Scientist: The target is 3-deoxy-D-manno-octulosonate 8-phosphate phosphatase KdsC, from Pseudomonadota.

Target sequence: MLRPNPHWTPSLLRRARNIQGLICDIDGVMTDGGIVYDSAGAETKRFHVRDGHAIKLAGRHGLKLAIITGRTSTVTARRAEELGFDYLEQRALRKIEAFERIVAESGIPASSWAMIGDDVVDAPVMNRCGLAVAPGDAGLEIARHADWQTPSESGRGVVADVIRLVLSARGKWSEILAGYGIAPGARR

Starting binder: SDDEVDVSGLSPEEKERLREIAEEMFADMIAYLDQGLLEAVRELLEEVIREYPEFRDYLPRLYRLMLRVYDENLGKGSDEVIDAFLKEAFG

Modelled complex:
């Protein structure tokens, strides 16, 4: 048995049902946390295609999408533009200040934001948001600040797991699959 | 049958309360069913009965009706599925 993951409790579903926006960190959430330079010194990052697909889907279903990262990277800016993120906060030394700007600009209350965080610097935002999530491989200290820990590990579909939870809690998942010609009961 | 529910013995206030409980229960149930989380579906009935024991004679029948309505409405959004259930159970 590889990794047991927590089931979706009714309490988790109620939190997820109220979510109108999603905040992602980059390193250690959308990536595996690796810092990679090429021979010219340019930073590269590896993103997972499942997250990209899920993020596009979330935007089409009305979720606001935000990145808050302590680092600055043109790779991050390119990915945010490619996927249609509504808010991008880079060089966020105090992530809570970036979060407060996003809440003010969006008009979406803090309690309707989900935050995916992998490190203790994310805890102030996680404590303020309506749904705090940690990747499957997050350290125990940050995992204990989360309402849910994803089945996927950092850089391996964490954001997709959260979007599946939120859209399912909002009752959109069967409708989404039907748009692809798939019924939920198929192959049962 | 065991998925038919007769709420005529409840006061209007009791019907409205049961309707609200059932609506919330079915929303959770749909999220579980859409993901194939069948143990969570089975456990949900027990949790709701513990929380609202005054409706213990109604909740198992409502639960079975929810399962039938879900299977009859595959691929539809939850609002439509829940509305179909509420109409059949409560009019």
């Amino acid at each position: 048995m590889l990794r047991p993951n927590p089931h979706w409790t009714p309490s988790l579903l109620r939190r997820a049902r109220n979510i109108q926006g999603l905040i992602c960190d980059i390193d250690g959430v959308m990536t595996d946390g690796g810092i990679v330079y090429d021979s010219a010194g340019a930073e590269t990052k590896r993103f997972h295609v499942r997250d990209g697909h899920a993020i596009k889907l979330a935007g089409r279903h009305g979720l606001k999408l935000a990145i808050i990262t302590g680092r600055t990277s043109t790779v991050t800016a390119r990915r945010a533009e490619e996927l249609g993120f509504d808010y991008l906060e880079q060089r966020a030394l105090r992530k809570i200040e970036a979060f407060e700007r996003i809440v003010a600009e969006s008009g979406i209350p803090a309690s309707s934001w989900a935050m995916i965080g992998d490190d203790v610097v994310d805890a102030p935002v996680m404590n303020r948001c309506g749904l705090a999530v940690a990747p499957g491989d997050a350290g125990l200290e940050i995992a204990r600040h989360a309402d849910w820990q994803t089945p996927s590990e950092s850089g391996r579909g964490v954001v997709a797991d959260v979007i599946r939870l939120v859209l399912s809690a909002r009752g959109k998942w069967s409708e989404i699959l039907a748009g692809y010609g798939i019924a939920p009961g198929a192959r049962r | 049958s065991d998925d038919e529910v007769d709420v005529s013995g409840l006061s209007p206030e009791e019907k409205e309360r049961l309707r609200e409980i059932a609506e919330e229960m079915f929303a959770d149930m749909i999220a579980y069913l859409d993901q194939g989380l069948l143990e969570a579906v089975r456990e949900l009935l027990e949790e709701v009965i513990r929380e609202y024991p005054e409706f213990r004679d109604y909740l198992p029948r409502l639960y079975r009706l929810m399962l039938r309505v879900y299977d009859e409405n595959l691929g539809k959004g939850s609002d439509e599925v829940i509305d179909a259930f509420l109409k059949e159970a409560f009019g």

Colleague: Every structure and binding outcome here is computed; none is measured.

Scientist: The first trial puts aspartate in place of the binder's Tyr32, serine in place of Gly75 and tyrosine in place of Ser78. What happens?

Colleague: It is predicted to bind more weakly. Tyr32, in helix 1, rests against target Trp8 and Leu13, loop residue Gly75 skims target Ser174, and Ser78, in helix 4, hydrogen-bonds backbone to backbone with target Gly171. The variant cannot be placed reliably, so its contacts are unknown.

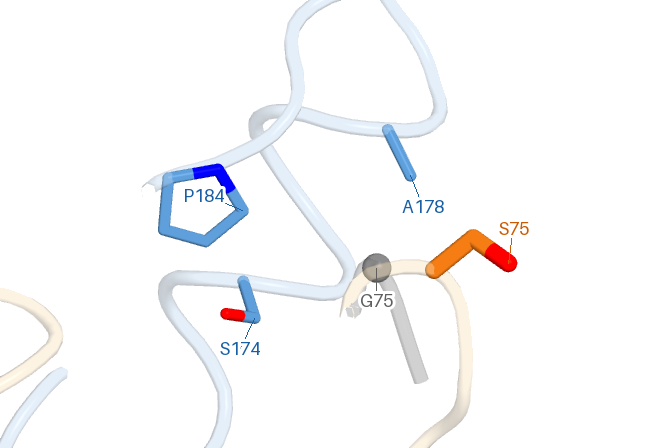
Serine in place of Gly75, overlaid on the earlier pose near target Ser174, Ala178 and Pro184, with old side chains gray, new ones orange and target residues blue. Dashes in these pictures mark polar contacts in a single prediction; some don't hold up in repeat predictions, and the text doesn't count them.

Scientist: And aspartate in place of Tyr32 with isoleucine in place of Leu44?

Colleague: Predicted binding is again weaker, with no dependable pose. Aspartate swaps an aromatic ring for a charge beside target Trp8 and Leu13, plausibly a poor match. But Leu44, in helix 2 near target Pro10, may also matter.

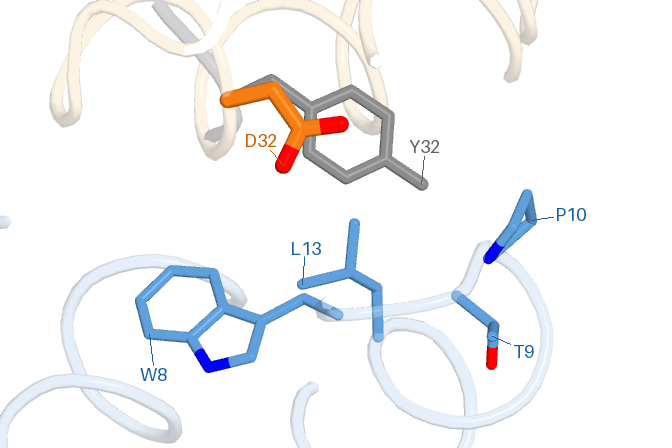
Aspartate in place of Tyr32, overlaid on the earlier pose by target Trp8, Pro10 and Leu13.

Scientist: Threonine in place of Gln35, and asparagine in place of Gly75?

Colleague: That pair is expected to bind more weakly, and its placement is uncertain. From helix 1, Gln35 hydrogen-bonds to target Arg164 and Ser168, which threonine may be too short to reach.

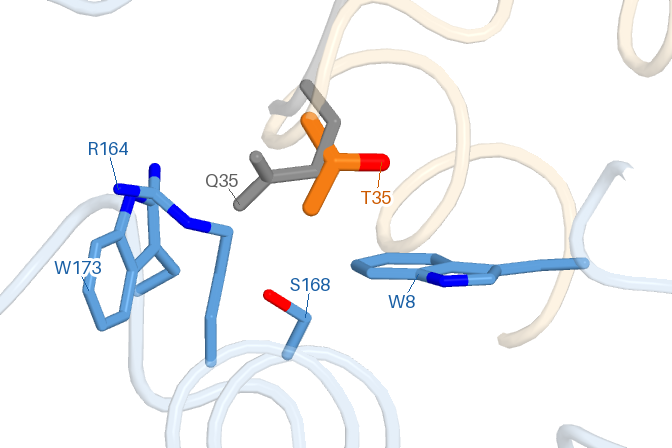
Threonine in place of Gln35, overlaid on the earlier pose by target Trp8, Arg164 and Ser168.

Scientist: What about glutamate in place of Asp34, proline in place of Tyr70 and isoleucine in place of Leu74?

Colleague: The prediction is weaker binding, without a trustworthy pose. Asp34, in helix 1, meets target Trp173 and Ser174, while Tyr70 and loop residue Leu74 lie by target Pro184. Proline could disrupt helix 3, though three changes blur the cause.

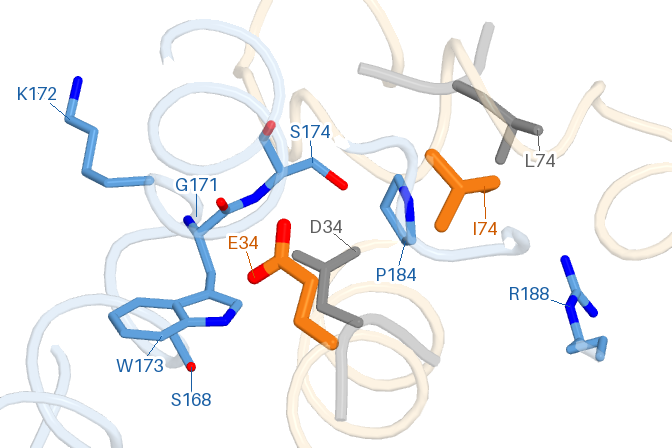
Glutamate in place of Asp34 and isoleucine in place of Leu74, overlaid on the earlier pose by target Trp173, Ser174 and Pro184.

Scientist: Arginine in place of Ala27, valine in place of Asp34 and histidine in place of Gln35?

Colleague: This is predicted to bind more tightly and becomes the working design. All three sit in helix 1. Arg27 leans on target Arg17, which alanine hardly reaches. Val34 gives up a hydrogen bond to target Ser174 but adds contact with Pro184. His35 loses the bond to target Arg164, keeps the one to Ser168 and gains packing against Trp173. Better nonpolar packing may outweigh the lost bonds.

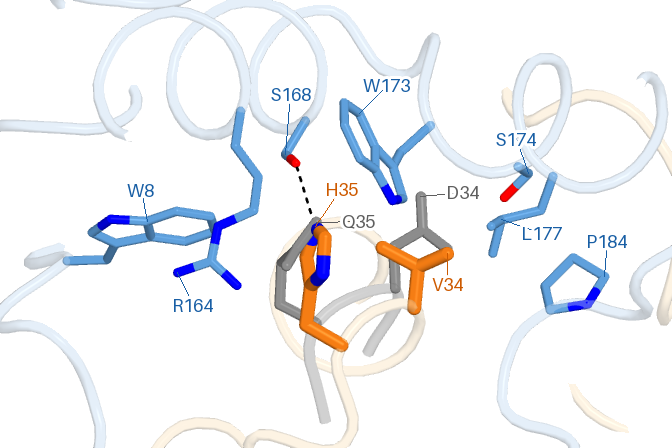
Histidine in place of Gln35 and valine in place of Asp34, by target Trp8, Ser168, Trp173 and Pro184.

Scientist: Next, valine in place of Leu37, methionine in place of Glu47 and tryptophan in place of Ser78?

Colleague: Much weaker binding is predicted, and no clear pose emerges. Loop residue Leu37 covers target Pro6 and Trp8, where valine would have less reach. The contacts of helix 2's Glu47 with target Pro10, and of Ser78 with Gly171, are also at stake.

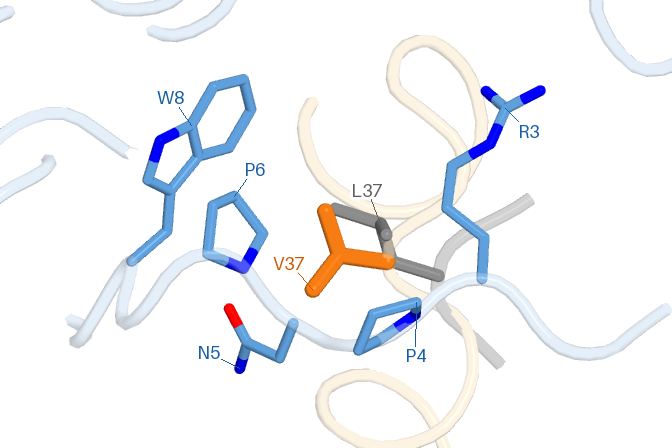
Valine in place of Leu37, overlaid on the earlier pose by target Pro6 and Trp8.

Scientist: Serine in place of Asp28, with leucine in place of Ser78?

Colleague: It is expected to bind far more weakly, with its position unresolved. Asp28, in helix 1, touches target Pro10 and Leu13 and forms a salt bridge with Arg17, which serine cannot do. Leucine might also crowd target Gly171.

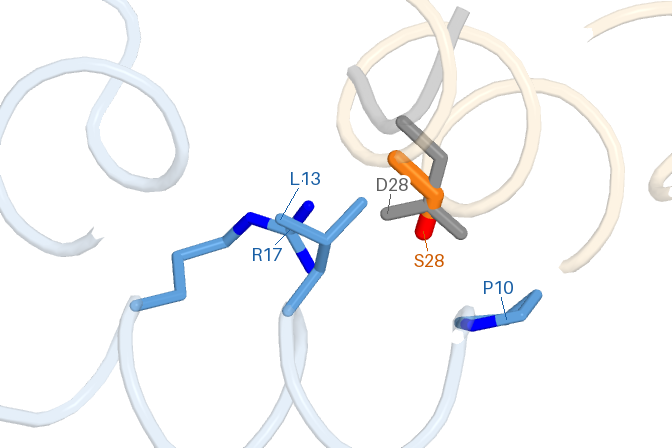
Serine in place of Asp28, overlaid on the earlier pose by target Pro10, Leu13 and Arg17.

Scientist: Phenylalanine in place of Leu37, alone?

Colleague: Binding is predicted to be tighter, so the working design takes it on. Leucine reaches target Pro6 and Trp8; phenylalanine also covers Arg3, Pro4 and Asn5. The credit goes to this single change, probably because a broad ring lies well along a proline-rich loop.

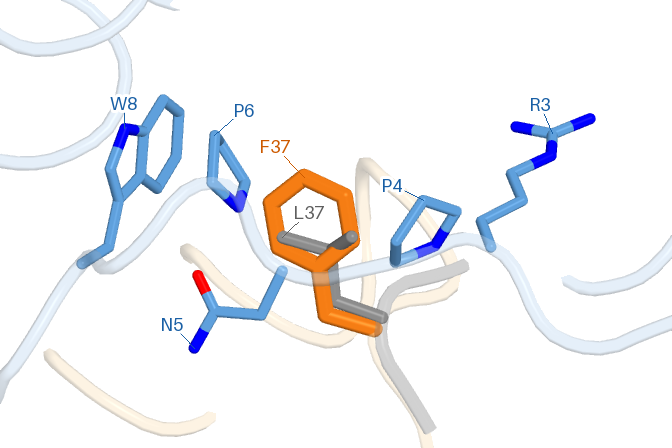
Phenylalanine in place of Leu37, along target Arg3, Pro4, Asn5, Pro6 and Trp8.

Scientist: Valine in place of Ala31, and tyrosine in place of Leu38?

Colleague: Together they are predicted to bind more tightly, and both are carried forward. Val31, in helix 1, adds target Trp8 to alanine's contacts with Leu13 and Ser168. In helix 2, Leu38 touches target Leu2, whereas Tyr38 lies against Arg187 and hydrogen-bonds to Gly185's backbone. Binder Gly75 gains a bond to target Ser174, while the salt bridges from binder Glu24 and Asp28 to target Arg14 and Arg17, respectively, disappear.

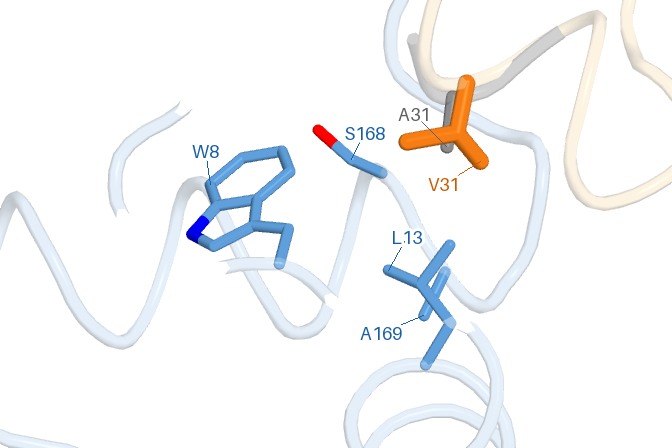
Valine in place of Ala31, by target Trp8, Leu13 and Ser168.

Scientist: Methionine in place of Asp28, alanine in place of Val31 and phenylalanine in place of Ser78?

Colleague: Predicted binding is far weaker. Met28 adds contact with target Arg14 and Phe78 with Arg170, but Ala31 loses target Trp8 and the backbone bond to Gly171 goes. The new contacts apparently do not compensate.

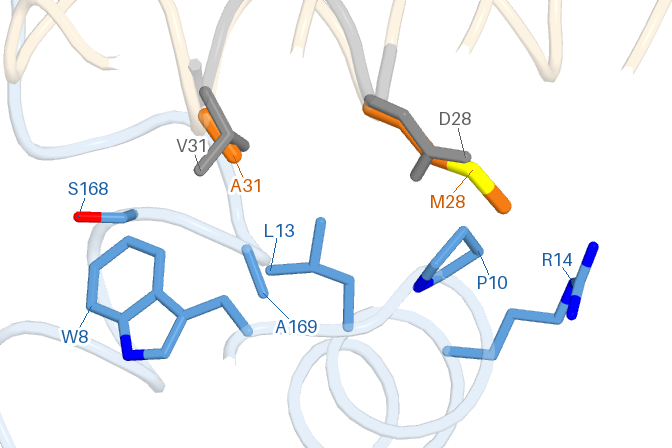
Alanine in place of Val31 and methionine in place of Asp28, by target Trp8, Leu13 and Arg14.

Scientist: Alanine in place of Val31, with phenylalanine in place of both Val34 and Tyr38?

Colleague: That is expected to bind much more weakly. Phe34 reaches further, to target Leu177, but Ala31 loses target Trp8 and Leu13. Lacking a hydroxyl, Phe38 makes no bond to target Gly185, and it leaves Arg187. The two salt bridges return without rescuing the design.

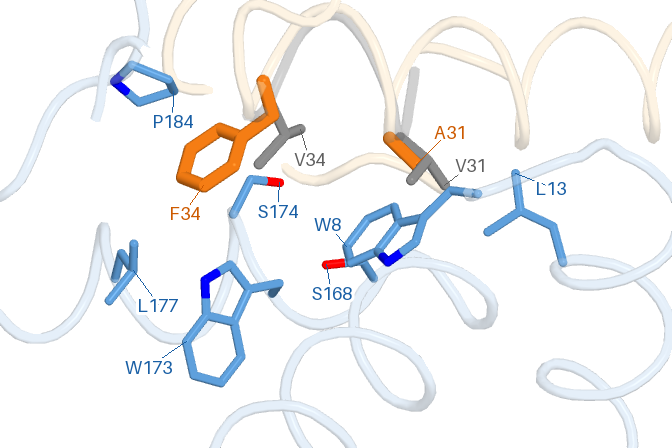
Phenylalanine in place of Val34 and alanine in place of Val31, by target Trp8, Leu13, Trp173 and Leu177.

Scientist: Alanine in place of Arg27, leucine in place of Phe37 and glutamate in place of Tyr38?

Colleague: The prediction is far weaker binding. Ala27 only grazes target Arg17, Leu37 retains just Pro4 of the target loop, and Glu38 finds no lasting partner. Losing both rings probably costs more than is gained by relieving the like charges at Arg17.

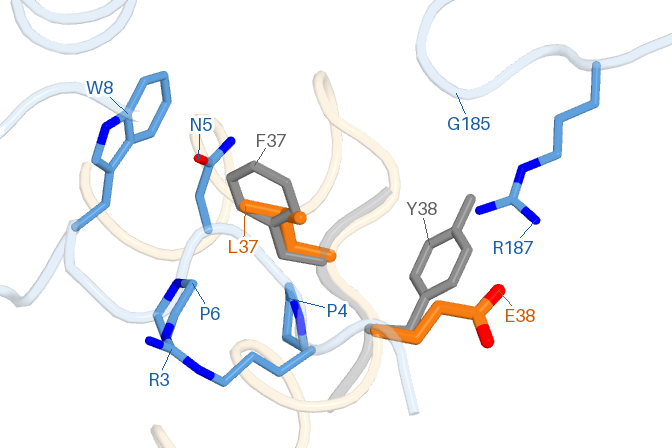
Leucine in place of Phe37 and glutamate in place of Tyr38, by target Pro4, Trp8, Gly185 and Arg187.

Scientist: Alanine in place of Val34, and tyrosine in place of Leu44?

Colleague: It is predicted to bind more weakly. Tyr44 meets target Pro10 more fully than leucine does, but Ala34 scarcely reaches target Trp173 and Ser174, perhaps leaving a gap.

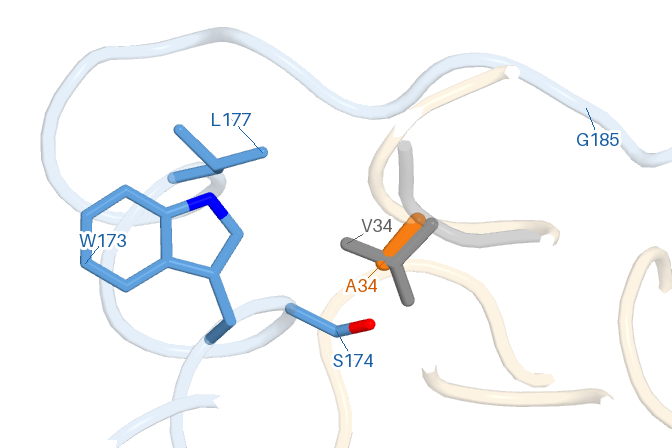
Alanine in place of Val34, by target Trp173, Ser174 and Leu177.

Scientist: And isoleucine in place of Leu44 by itself?

Colleague: Predicted binding becomes much weaker. A faint contact with target Pro10 vanishes, and binder Asp28 leaves target Pro10 and Leu13 while pairing with Arg14. Isoleucine's branching near the backbone may shift the helices, but the contacts hardly explain so large a drop.

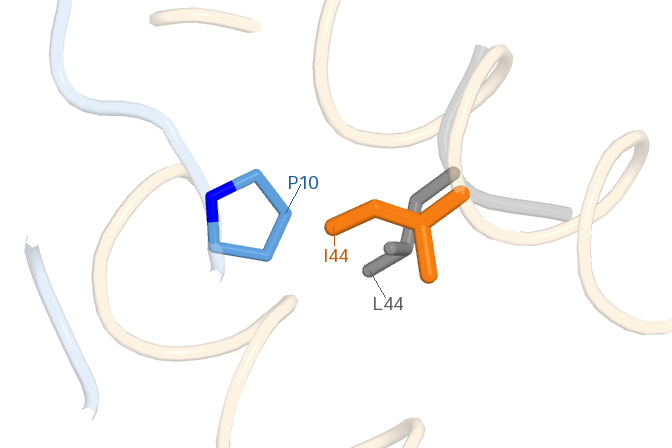
Isoleucine in place of Leu44, near target Pro10.

Scientist: Phenylalanine in place of Leu33, and valine in place of Gly77?

Colleague: This variant is expected to bind far more weakly. Position 33, in helix 1, brushes target Gly185 either way. Val77 loses glycine's light contact with target Gly171 and Glu175, and neighbouring Gly75 loses its bond to target Ser174. The binder's loop may need glycine's flexibility.

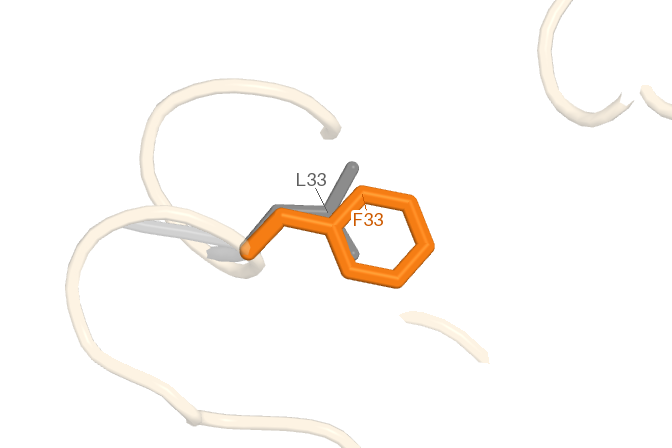
Phenylalanine in place of Leu33, with no target residue close enough to draw.

Scientist: Proline in place of Tyr32, and alanine in place of Glu47?

Colleague: Much weaker binding is predicted, with no credible placement. Glu47 only skims target Pro10, so the likelier cause is proline. It removes Tyr32's ring and its hydrogen bond to target Trp8's backbone, and may kink helix 1.

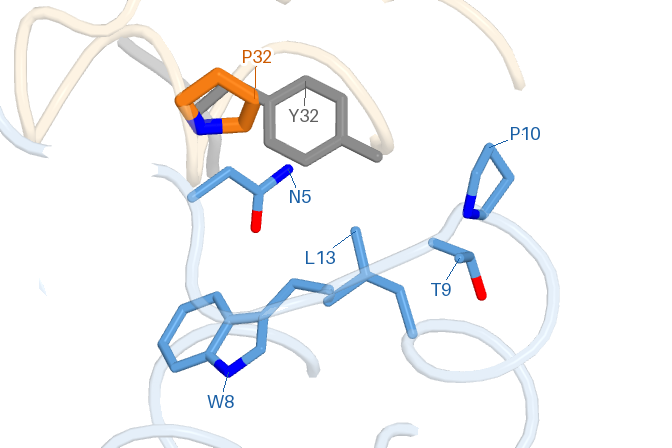
Proline in place of Tyr32, overlaid on the earlier pose by target Trp8 and Leu13.

Scientist: Alanine in place of Arg27, aspartate in place of Val34 and arginine in place of Tyr38?

Colleague: They are predicted to bind far more weakly. Asp34 gains a backbone bond to target Gly185 but leaves Trp173. Ala27 retreats from target Arg17, Arg38 holds no stable contact, and binder Tyr32 stops packing against target Trp8. Lost packing again seems a likely cost.

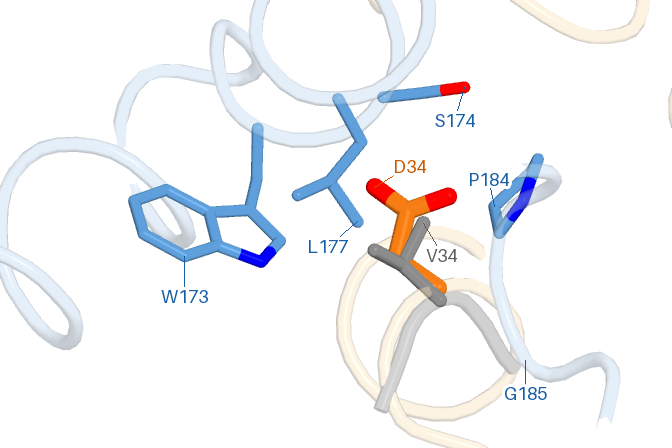
Aspartate in place of Val34, by target Trp173, Ser174 and Gly185.

Scientist: Which design comes out best?

Colleague: The working design from trial 9, carrying Arg27, Val31, Val34, His35, Phe37 and Tyr38. It is predicted to bind far more tightly than the start, with a confidently modelled interface.

Its sequence: SDDEVDVSGLSPEEKERLREIAEEMFRDMIVYLVHGFYEAVRELLEEVIREYPEFRDYLPRLYRLMLRVYDENLGKGSDEVIDAFLKEAFG

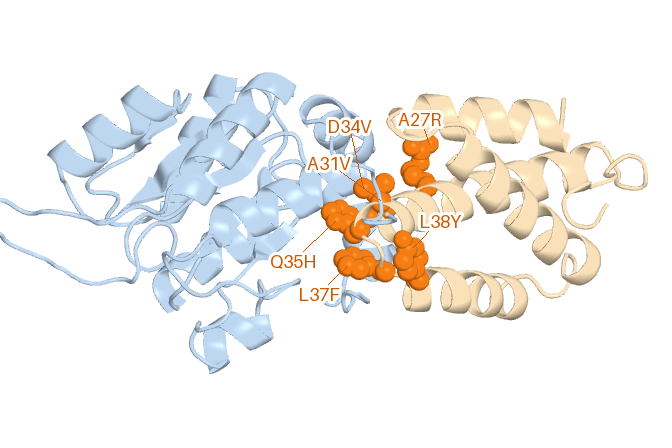
The final complex, with the target pale blue, the binder pale orange and side chains that differ from the start as orange spheres.

Scientist: So what does this target want from a binder?

Colleague: The predictions favor close packing around target Trp8, Leu13 and Trp173. On the binder, that means valines at 31 and 34, Tyr32 with its ring and hydrogen bond, and His35 bonding to target Ser168. They favor phenylalanine at 37 along the target's proline-rich loop, and tyrosine at 38 reaching target Gly185 and Arg187. Binder Glu24 and Arg27 meet target Arg17, and Asp28 rests on target Pro10 and Leu13.

They also favor keeping Leu44, the glycines at 75 and 77, and a small Ser78 beside target Gly171. They disfavor helix prolines, charges at 32 or 38, and trading packing for salt bridges. Only the changes to Phe37 and Ile44 are tested alone, so the other preferences are inferred from combinations.